The target is a NUDIX hydrolase with this sequence: MSPSMVIAAGGIVVRVRAHGPELVLIHRPKYDDWSLPKGKVDPGEGIADAALREVEEETALRCELGDYVGTIVYTDETDSPKRTHYWLMSVVGERDFVPNREIDGRRWVSIDDATALLRRAEDRSLLDVITPAVALP

The starting nanobody, numbered sequentially and not by an antibody scheme, is: QVQLVESGGGLVQPGGRLRLSCAASGFTFSYNTMQWYRQSPGTERELVAAINYDGSDTDYGDSVKGRFTISRDNAKTTVYLEMNSLKPEDTATYYCSAYRGLRPYWGRGTQVTVSS

Structure prediction before any mutation:
Amino acid sequence: MSPSMVIAAGGIVVRVRAHGPELVLIHRPKYDDWSLPKGKVDPGEGIADAALREVEEETALRCELGDYVGTIVYTDETDSPKRTHYWLMSVVGERDFVPNREIDGRRWVSIDDATALLRRAEDRSLLDVITPAVALP
Amino acid sequence: QVQLVESGGGLVQPGGRLRLSCAASGFTFSYNTMQWYRQSPGTERELVAAINYDGSDTDYGDSVKGRFTISRDNAKTTVYLEMNSLKPEDTATYYCSAYRGLRPYWGRGTQVTVSS
Repeated sequence: MSPSMVIAAGGIVVRVRAHGPELVLIHRPKYDDWSLPKGKVDPGEGIADAALREVEEETALRCELGDYVGTIVYTDETDSPKRTHYWLMSVVGERDFVPNREIDGRRWVSIDDATALLRRAEDRSLLDVITPAVALP
Repeated sequence: QVQLVESGGGLVQPGGRLRLSCAASGFTFSYNTMQWYRQSPGTERELVAAINYDGSDTDYGDSVKGRFTISRDNAKTTVYLEMNSLKPEDTATYYCSAYRGLRPYWGRGTQVTVSS
């Protein structure tokens, strides 16, 4: 019997700054890494709804859904395959960010800094999609 | 239909001041970041100022920081640019912009000319 695919959803939360676009990464102390906010889709939940919920849970940012970006597939430490769907998002509300054991940091970073911080090439490839989308006329 | 309509441009002497307005319609204004850009002939558009959905966070281009102030009135669905200590280098067409995700919407622009 093959392992079931775990479905997750997340967001690339973007804002415009004078030096260019920035996006949100979260820090996970267990792995000591910076990553895109994401989490597992709950039973009966729509994948886009899960993306918005997980982003708010992990970043304290309530967002509006933008364009669909794509999926990343990887196998976790339990050999379970995971597929994560990503959307572009913009902030429409914010609560205070409160660190916890799973996520202890939230940072707005430039695309260049995100490229340096994201450990997996697949995650970095999502950034290639957004770079032309932020080009000004 | 998204509409952004700039006003308040004109001819002003160096050291003068102007206030630009951008009236917005056709989208939920209070969900959107708003920006001012400018462009001189032969140059690329440059970001002048940006303001988040509720006005709590702002950002400015280096050449205007300390002289220009962006603000918004969500009840009037309007964004403003207060321009002080104007220089000939500020001469440009000024555009209002709204981003949703990374999708920009643009106004038609208003001309600012700073000259003796």

All structures and effects on binding described here are computed predictions, not laboratory measurements.

## Variant 1: histidine at 53

The first swap puts histidine in place of Tyr53, a CDR2 residue that rests against the target's Val91, Val92 and Gly93 and hydrogen bonds to the backbone of Glu94. With histidine, the nanobody is predicted to rank below the starting design as a binder, so tyrosine stays. No reliable bound arrangement emerges. Perhaps the smaller ring fits this strand poorly, but there are no contacts to confirm it.

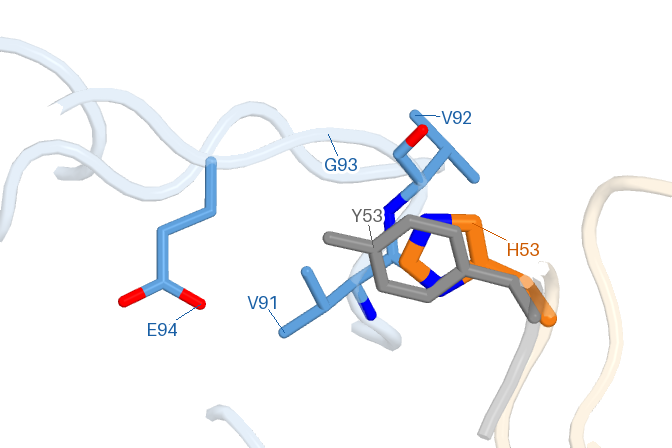
Histidine (orange) in place of Tyr53 (gray), with target residues Val91, Val92, Gly93 and Glu94 in blue. In every panel, a dashed line is a polar contact in that particular model; only those that persist from model to model count as bonds in the text.

## Variant 2: arginine at 57

Next comes arginine in place of Asp57, which forms salt bridges from CDR2 to the target's Arg15 and Arg17. When this swap is applied, contact with the target should weaken sharply, and it is dropped. The nanobody can no longer be placed with confidence, probably because reversing the charge turns attraction into repulsion.

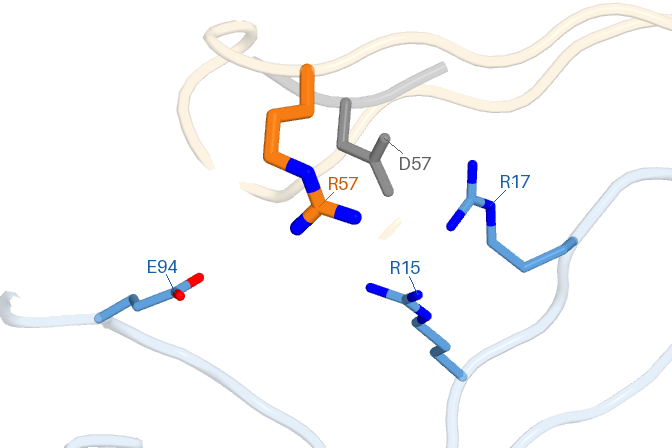
Arginine in place of Asp57, with the target's Arg15, Arg17 and Glu94.

## Variant 3: aspartate at 33

This variant has aspartate in place of Thr33, a CDR1 residue with no lasting hold on the target. Once aspartate is in the sequence, affinity is predicted to be higher, making this the best design so far. Asp33 only grazes the target's Arg15, while the binder's Leu102 loses touch with target Ile130. The gain may come from adding negative charge near an arginine, an attraction that needs no tight contact.

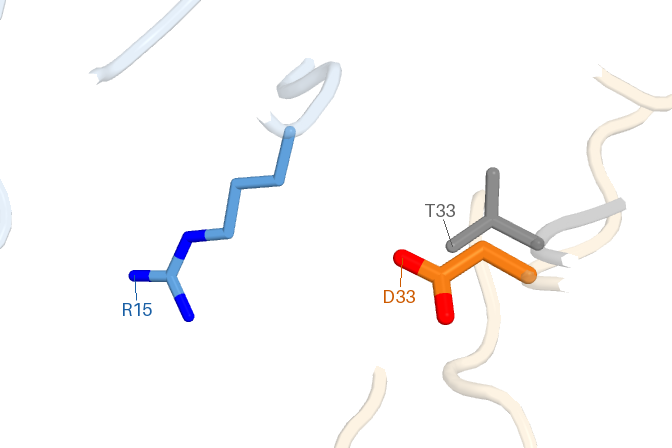
Aspartate in place of Thr33, with the target's Arg15.

## Variant 4: asparagine at 103

In CDR3, asparagine goes in place of Arg103, which makes a salt bridge to the target's Asp67. With asparagine, the nanobody is predicted to bind about as well as the best design so far, and arginine is retained. Asn103 just brushes Asp67, suggesting that the bridge adds little, as is common for charge pairs exposed to water.

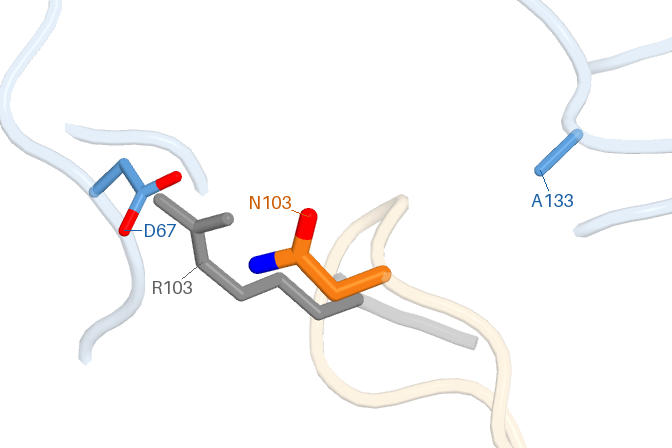
Asparagine in place of Arg103, with the target's Asp67 and Ala133.

## Variant 5: tryptophan at 53

Here the swap is tryptophan in place of Tyr53, the residue lying along the target strand from Val91 to Glu94. When it is applied, binding is expected to weaken, so it is set aside. Trp53 makes only glancing contact with the target's Arg15, Glu94 and Trp108. The nanobody shifts, its Leu102 regaining target Ile130 and its Tyr37 leaving target Leu136. The double ring is probably too bulky to lie where tyrosine does.

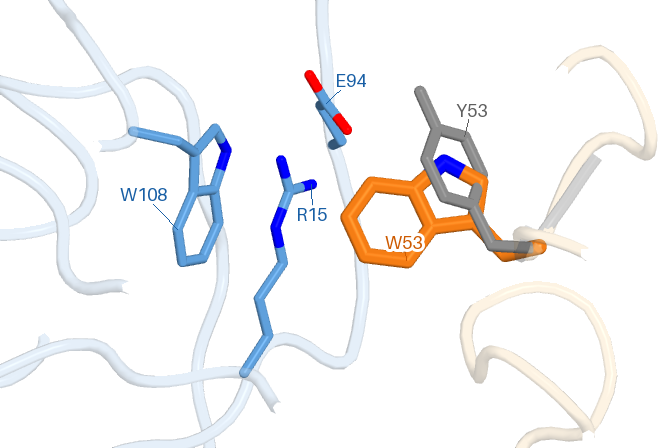
Tryptophan in place of Tyr53, with the old binder laid onto the new pose and the target's Arg15, Glu94 and Trp108 drawn.

## Variant 6: phenylalanine at 53

Phenylalanine in place of Tyr53 removes only the hydroxyl from the residue that hydrogen bonds to the target's Glu94 backbone. Once it is in the sequence, affinity is expected to be about the same, and tyrosine remains. Phe53 loses the hydrogen bond but still covers Val91 through Glu94, so the fit against the strand seems to matter more than that bond.

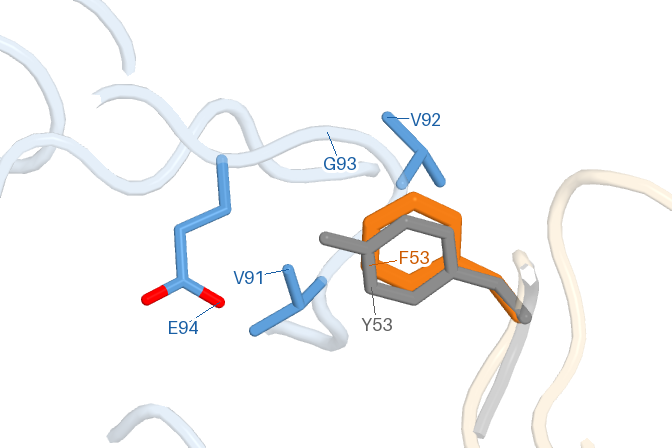
Phenylalanine in place of Tyr53, with the target's Val91, Val92, Gly93 and Glu94.

## Variant 7: arginine at 32

Back in CDR1, arginine goes in place of Asn32, which has no consistent partner on the target. With arginine, the nanobody is predicted to rank above the best design so far as a binder, and the swap is carried forward with Asp33. The binding pose moves, and Arg32 forms a salt bridge to the target's Glu64, while the binder's Arg100 gives up its own. Position 32 may simply be a better place from which to reach that glutamate.

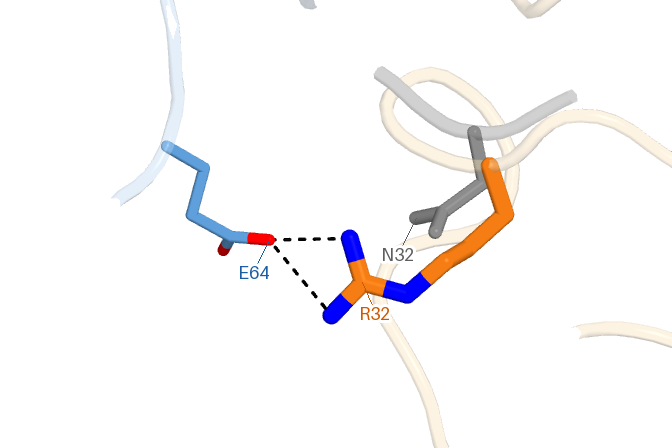
Arginine in place of Asn32, with the target's Glu64.

## Variant 8: phenylalanine at 53, with Arg32

Phenylalanine in place of Tyr53 comes up again, now in a pose where the tyrosine touches the target's Val91, Val92 and Gly93 without bonding to Glu94. When the swap is applied, the modelled grip on the target persists largely unchanged, so it is not adopted. Phe53 meets the same residues, again suggesting that the hydroxyl is dispensable.

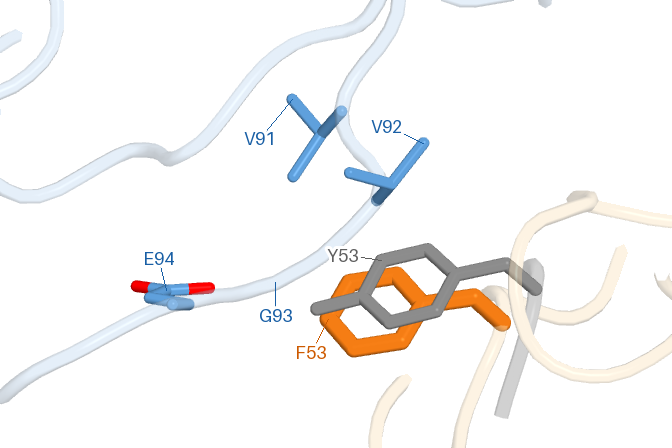
Phenylalanine in place of Tyr53, shown with target residues Val91 through Glu94.

## Variant 9: isoleucine at 58

This variant puts isoleucine in place of Thr58, a CDR2 residue whose backbone hydrogen bonds to the target's Arg17. Once isoleucine is in the sequence, predicted affinity is lower, and threonine stays. Ile58 has no stable contact with the target, although the binder's Gly101 gains a backbone hydrogen bond to target Ser90 and its Leu102 reaches target Ile130. A side chain can influence how its backbone sits, and isoleucine may nudge this stretch away from Arg17.

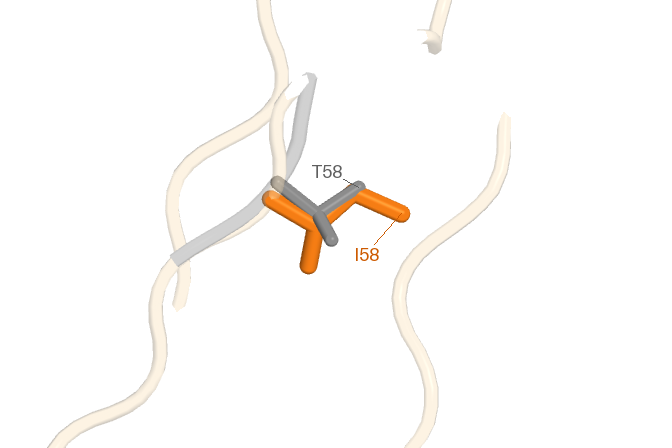
Isoleucine in place of Thr58, with no target residue near enough to draw.

## Variant 10: histidine at 31

Now histidine goes in place of Tyr31, a CDR1 residue that leans on the target's Val92. With histidine, the nanobody is expected to outrank the best design so far as a binder, so the swap joins Arg32 and Asp33. His31 keeps the Val92 contact and adds a hydrogen bond to the target's Glu64. A compact polar ring appears to suit a spot between a greasy side chain and an acidic one.

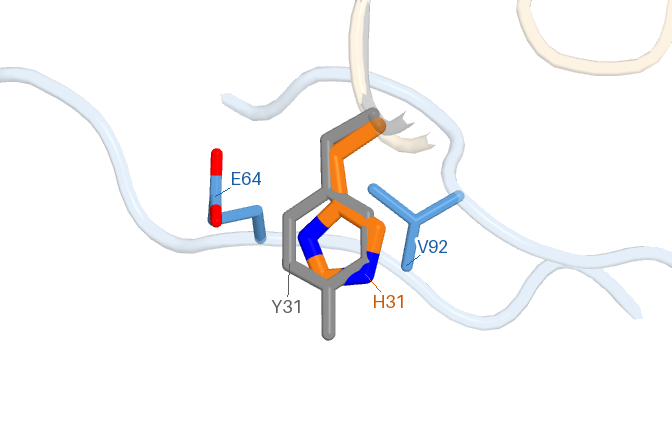
Histidine in place of Tyr31, with the target's Glu64 and Val92.

## Variant 11: threonine at 102

The swap here is threonine in place of Leu102, which extends from CDR3 to nestle against the target's Val14 and Val134. When it is applied, contact with the target should weaken, so leucine is kept. Thr102 touches Ala133 and Val134 on the target's helix but misses Val14 on the strand. It is probably too short and polar to span this hydrophobic patch.

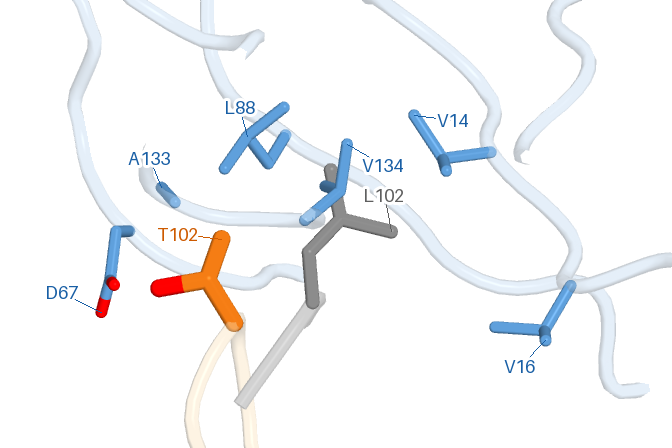
Threonine in place of Leu102, with target residues including Val14, Ala133 and Val134.

## Variant 12: phenylalanine at 33

Phenylalanine goes in place of Asp33, which lightly touches the target's Arg15. Once it is in the sequence, affinity is predicted to be far lower, and aspartate stays. There is no trustworthy pose to inspect. Plausibly the swap both removes a helpful charge and crowds a space that accommodates the smaller threonine and aspartate.

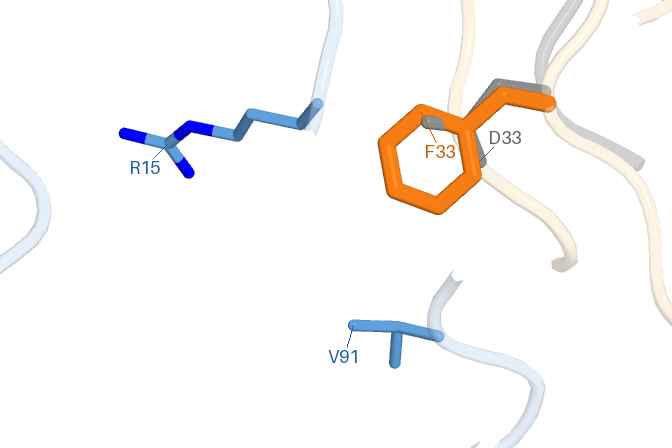
Phenylalanine in place of Asp33, with the target's Arg15 and Val91.

## Variant 13: arginine at 57, with the altered CDR1

Arginine in place of Asp57 returns, with the aspartate still bridging to the target's Arg15 and Arg17. With this swap, the nanobody is predicted to rank below the best design so far as a binder, so Asp57 stays. This time Arg57 finds a salt bridge to the target's Glu94. That pairing apparently cannot repay the loss of the original bridges and the cost of a positive charge near the arginines.

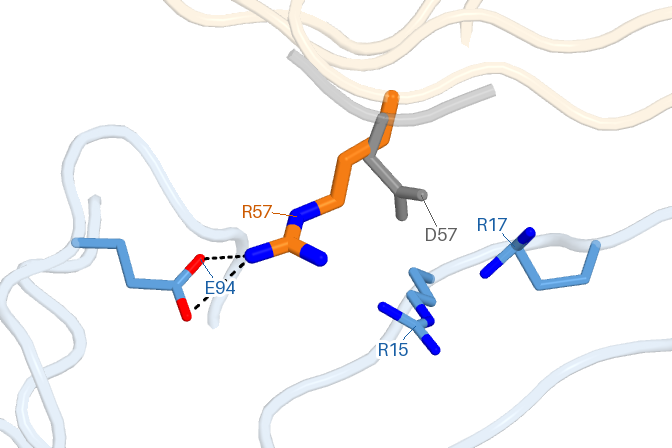
Arginine in place of Asp57, shown with target residues Arg15, Arg17 and Glu94.

## Variant 14: glutamine at 53

This variant has glutamine in place of Tyr53, which covers the target's Val91 to Gly93 and, in the current design, again bonds to the Glu94 backbone. When the swap is applied, binding is expected to hold about level, and tyrosine is retained.

Gln53 lies against Val91 and Val92 and hydrogen bonds to the Val91 backbone. Elsewhere in the binder, Asp33 gains a salt bridge to target Arg17, Ala50 touches that same arginine, and the Gly101 backbone bonds to target Ser90, while His31 loses its bond to target Glu64. These changes may offset one another, so a ring does not appear essential here.

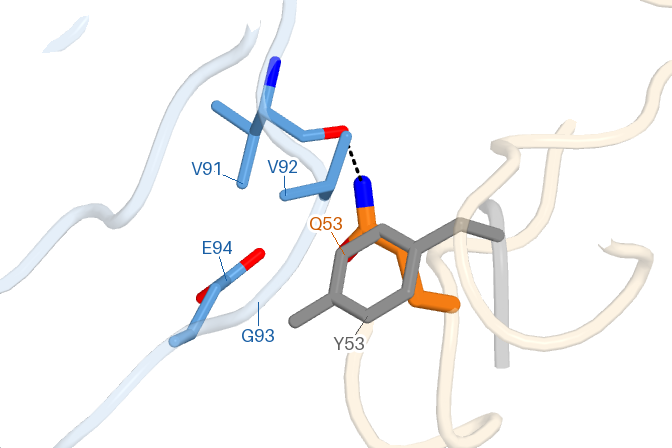
Glutamine in place of Tyr53, with the target's Val91, Val92, Gly93 and Glu94.

## Variant 15: aspartate at 104

Aspartate goes in place of Pro104, a CDR3 residue that makes no regular contact with the target. Once it is in the sequence, affinity is expected to fall, so proline stays. Asp104 skims the target's Ala133, and the binder's His31, Arg32 and Gln35 pick up contacts with target Glu64, Ser90 and Val16, respectively. However, the binder's Leu102 comes off Val14 and Val134, and its Tyr53 loses the bond to Glu94. Proline's rigid backbone may hold the loop in the shape that presents Leu102.

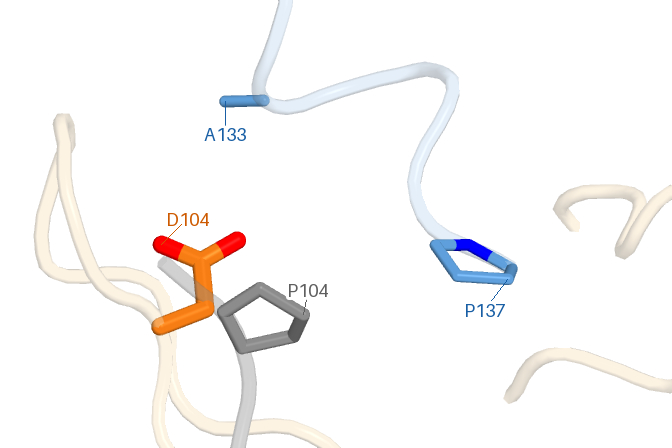
Aspartate in place of Pro104, with the target's Ala133 and Pro137.

## Variant 16: isoleucine at 32

Here isoleucine goes in place of Arg32, the salt bridge partner of the target's Glu64. With isoleucine, the nanobody is predicted to rank below the best design so far as a binder, and the swap is discarded. Ile32 finds no lasting partner, though the binder's Leu102 gains contact with target Leu88. Since asparagine also does worse than arginine here, reach and positive charge are probably what count.

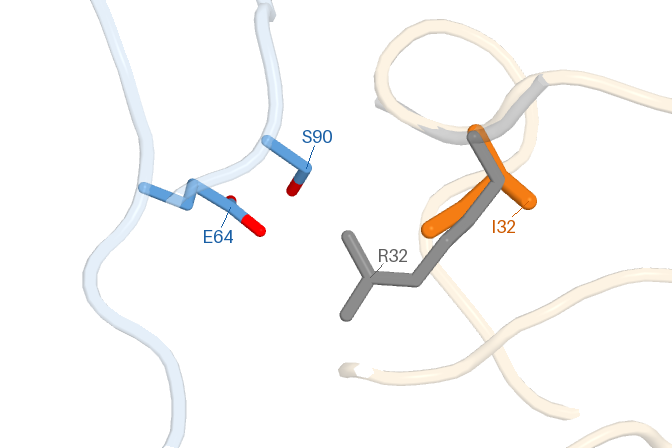
Isoleucine in place of Arg32, with the target's Glu64 and Ser90.

## Variant 17: alanine at 99

This swap puts alanine in place of Tyr99, a CDR3 residue that sits against the target's Val16. When it is applied, predicted binding stays much the same, and the design keeps tyrosine. Ala99 no longer engages the target, and the binder's Arg32 loses its bridge to Glu64. The binder's Gln35 now touches Val16, which may compensate, but the contacts do not fully explain the even result.

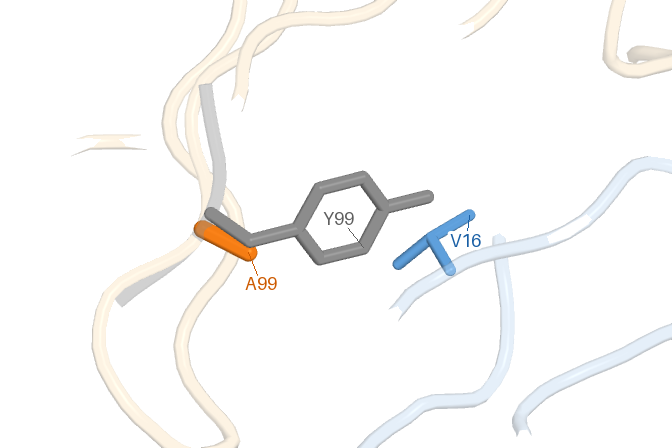
Alanine in place of Tyr99, with the target's Val16.

## What the predictions favor

The best design overall has histidine in place of Tyr31, arginine in place of Asn32 and aspartate in place of Thr33. Its interface is modelled with confidence, and it is predicted to bind far better than the starting nanobody.

Its sequence is: QVQLVESGGGLVQPGGRLRLSCAASGFTFSHRDMQWYRQSPGTERELVAAINYDGSDTDYGDSVKGRFTISRDNAKTTVYLEMNSLKPEDTATYYCSAYRGLRPYWGRGTQVTVSS

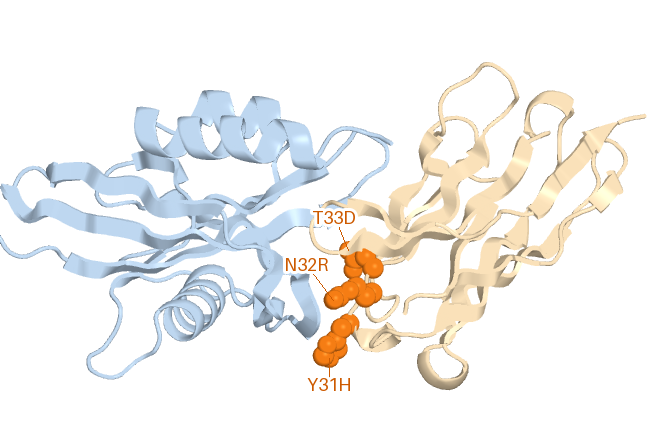
The final complex, with the target in pale blue, the binder in pale orange and the changed side chains His31, Arg32 and Asp33 as orange spheres.

The predictions favor a binder that complements the target's charges. Near the target's Arg15 and Arg17, they prefer aspartate at binder positions 57 and 33, with Thr58 left intact. At the target's Glu64, they prefer a long, positive side chain at 32 and a small hydrogen bonding ring at 31 that also touches target Val92.

They also favor a close fit to the hydrophobic surfaces: leucine at 102 to span the target's Val14 and Val134, probably supported by Pro104, and a side chain at 53 that lies along target Val91 and Val92. Tyrosine, phenylalanine and glutamine serve about equally there. The binder's Tyr99 and Arg103 look replaceable, while its Leu47, Asp59 and Trp106 contact the target but remain untested.

The swaps to avoid, by these predictions, are a positive charge at 57, a bulky ring at 33, histidine or tryptophan at 53, isoleucine at 32 or 58, a short polar residue at 102 and aspartate at 104.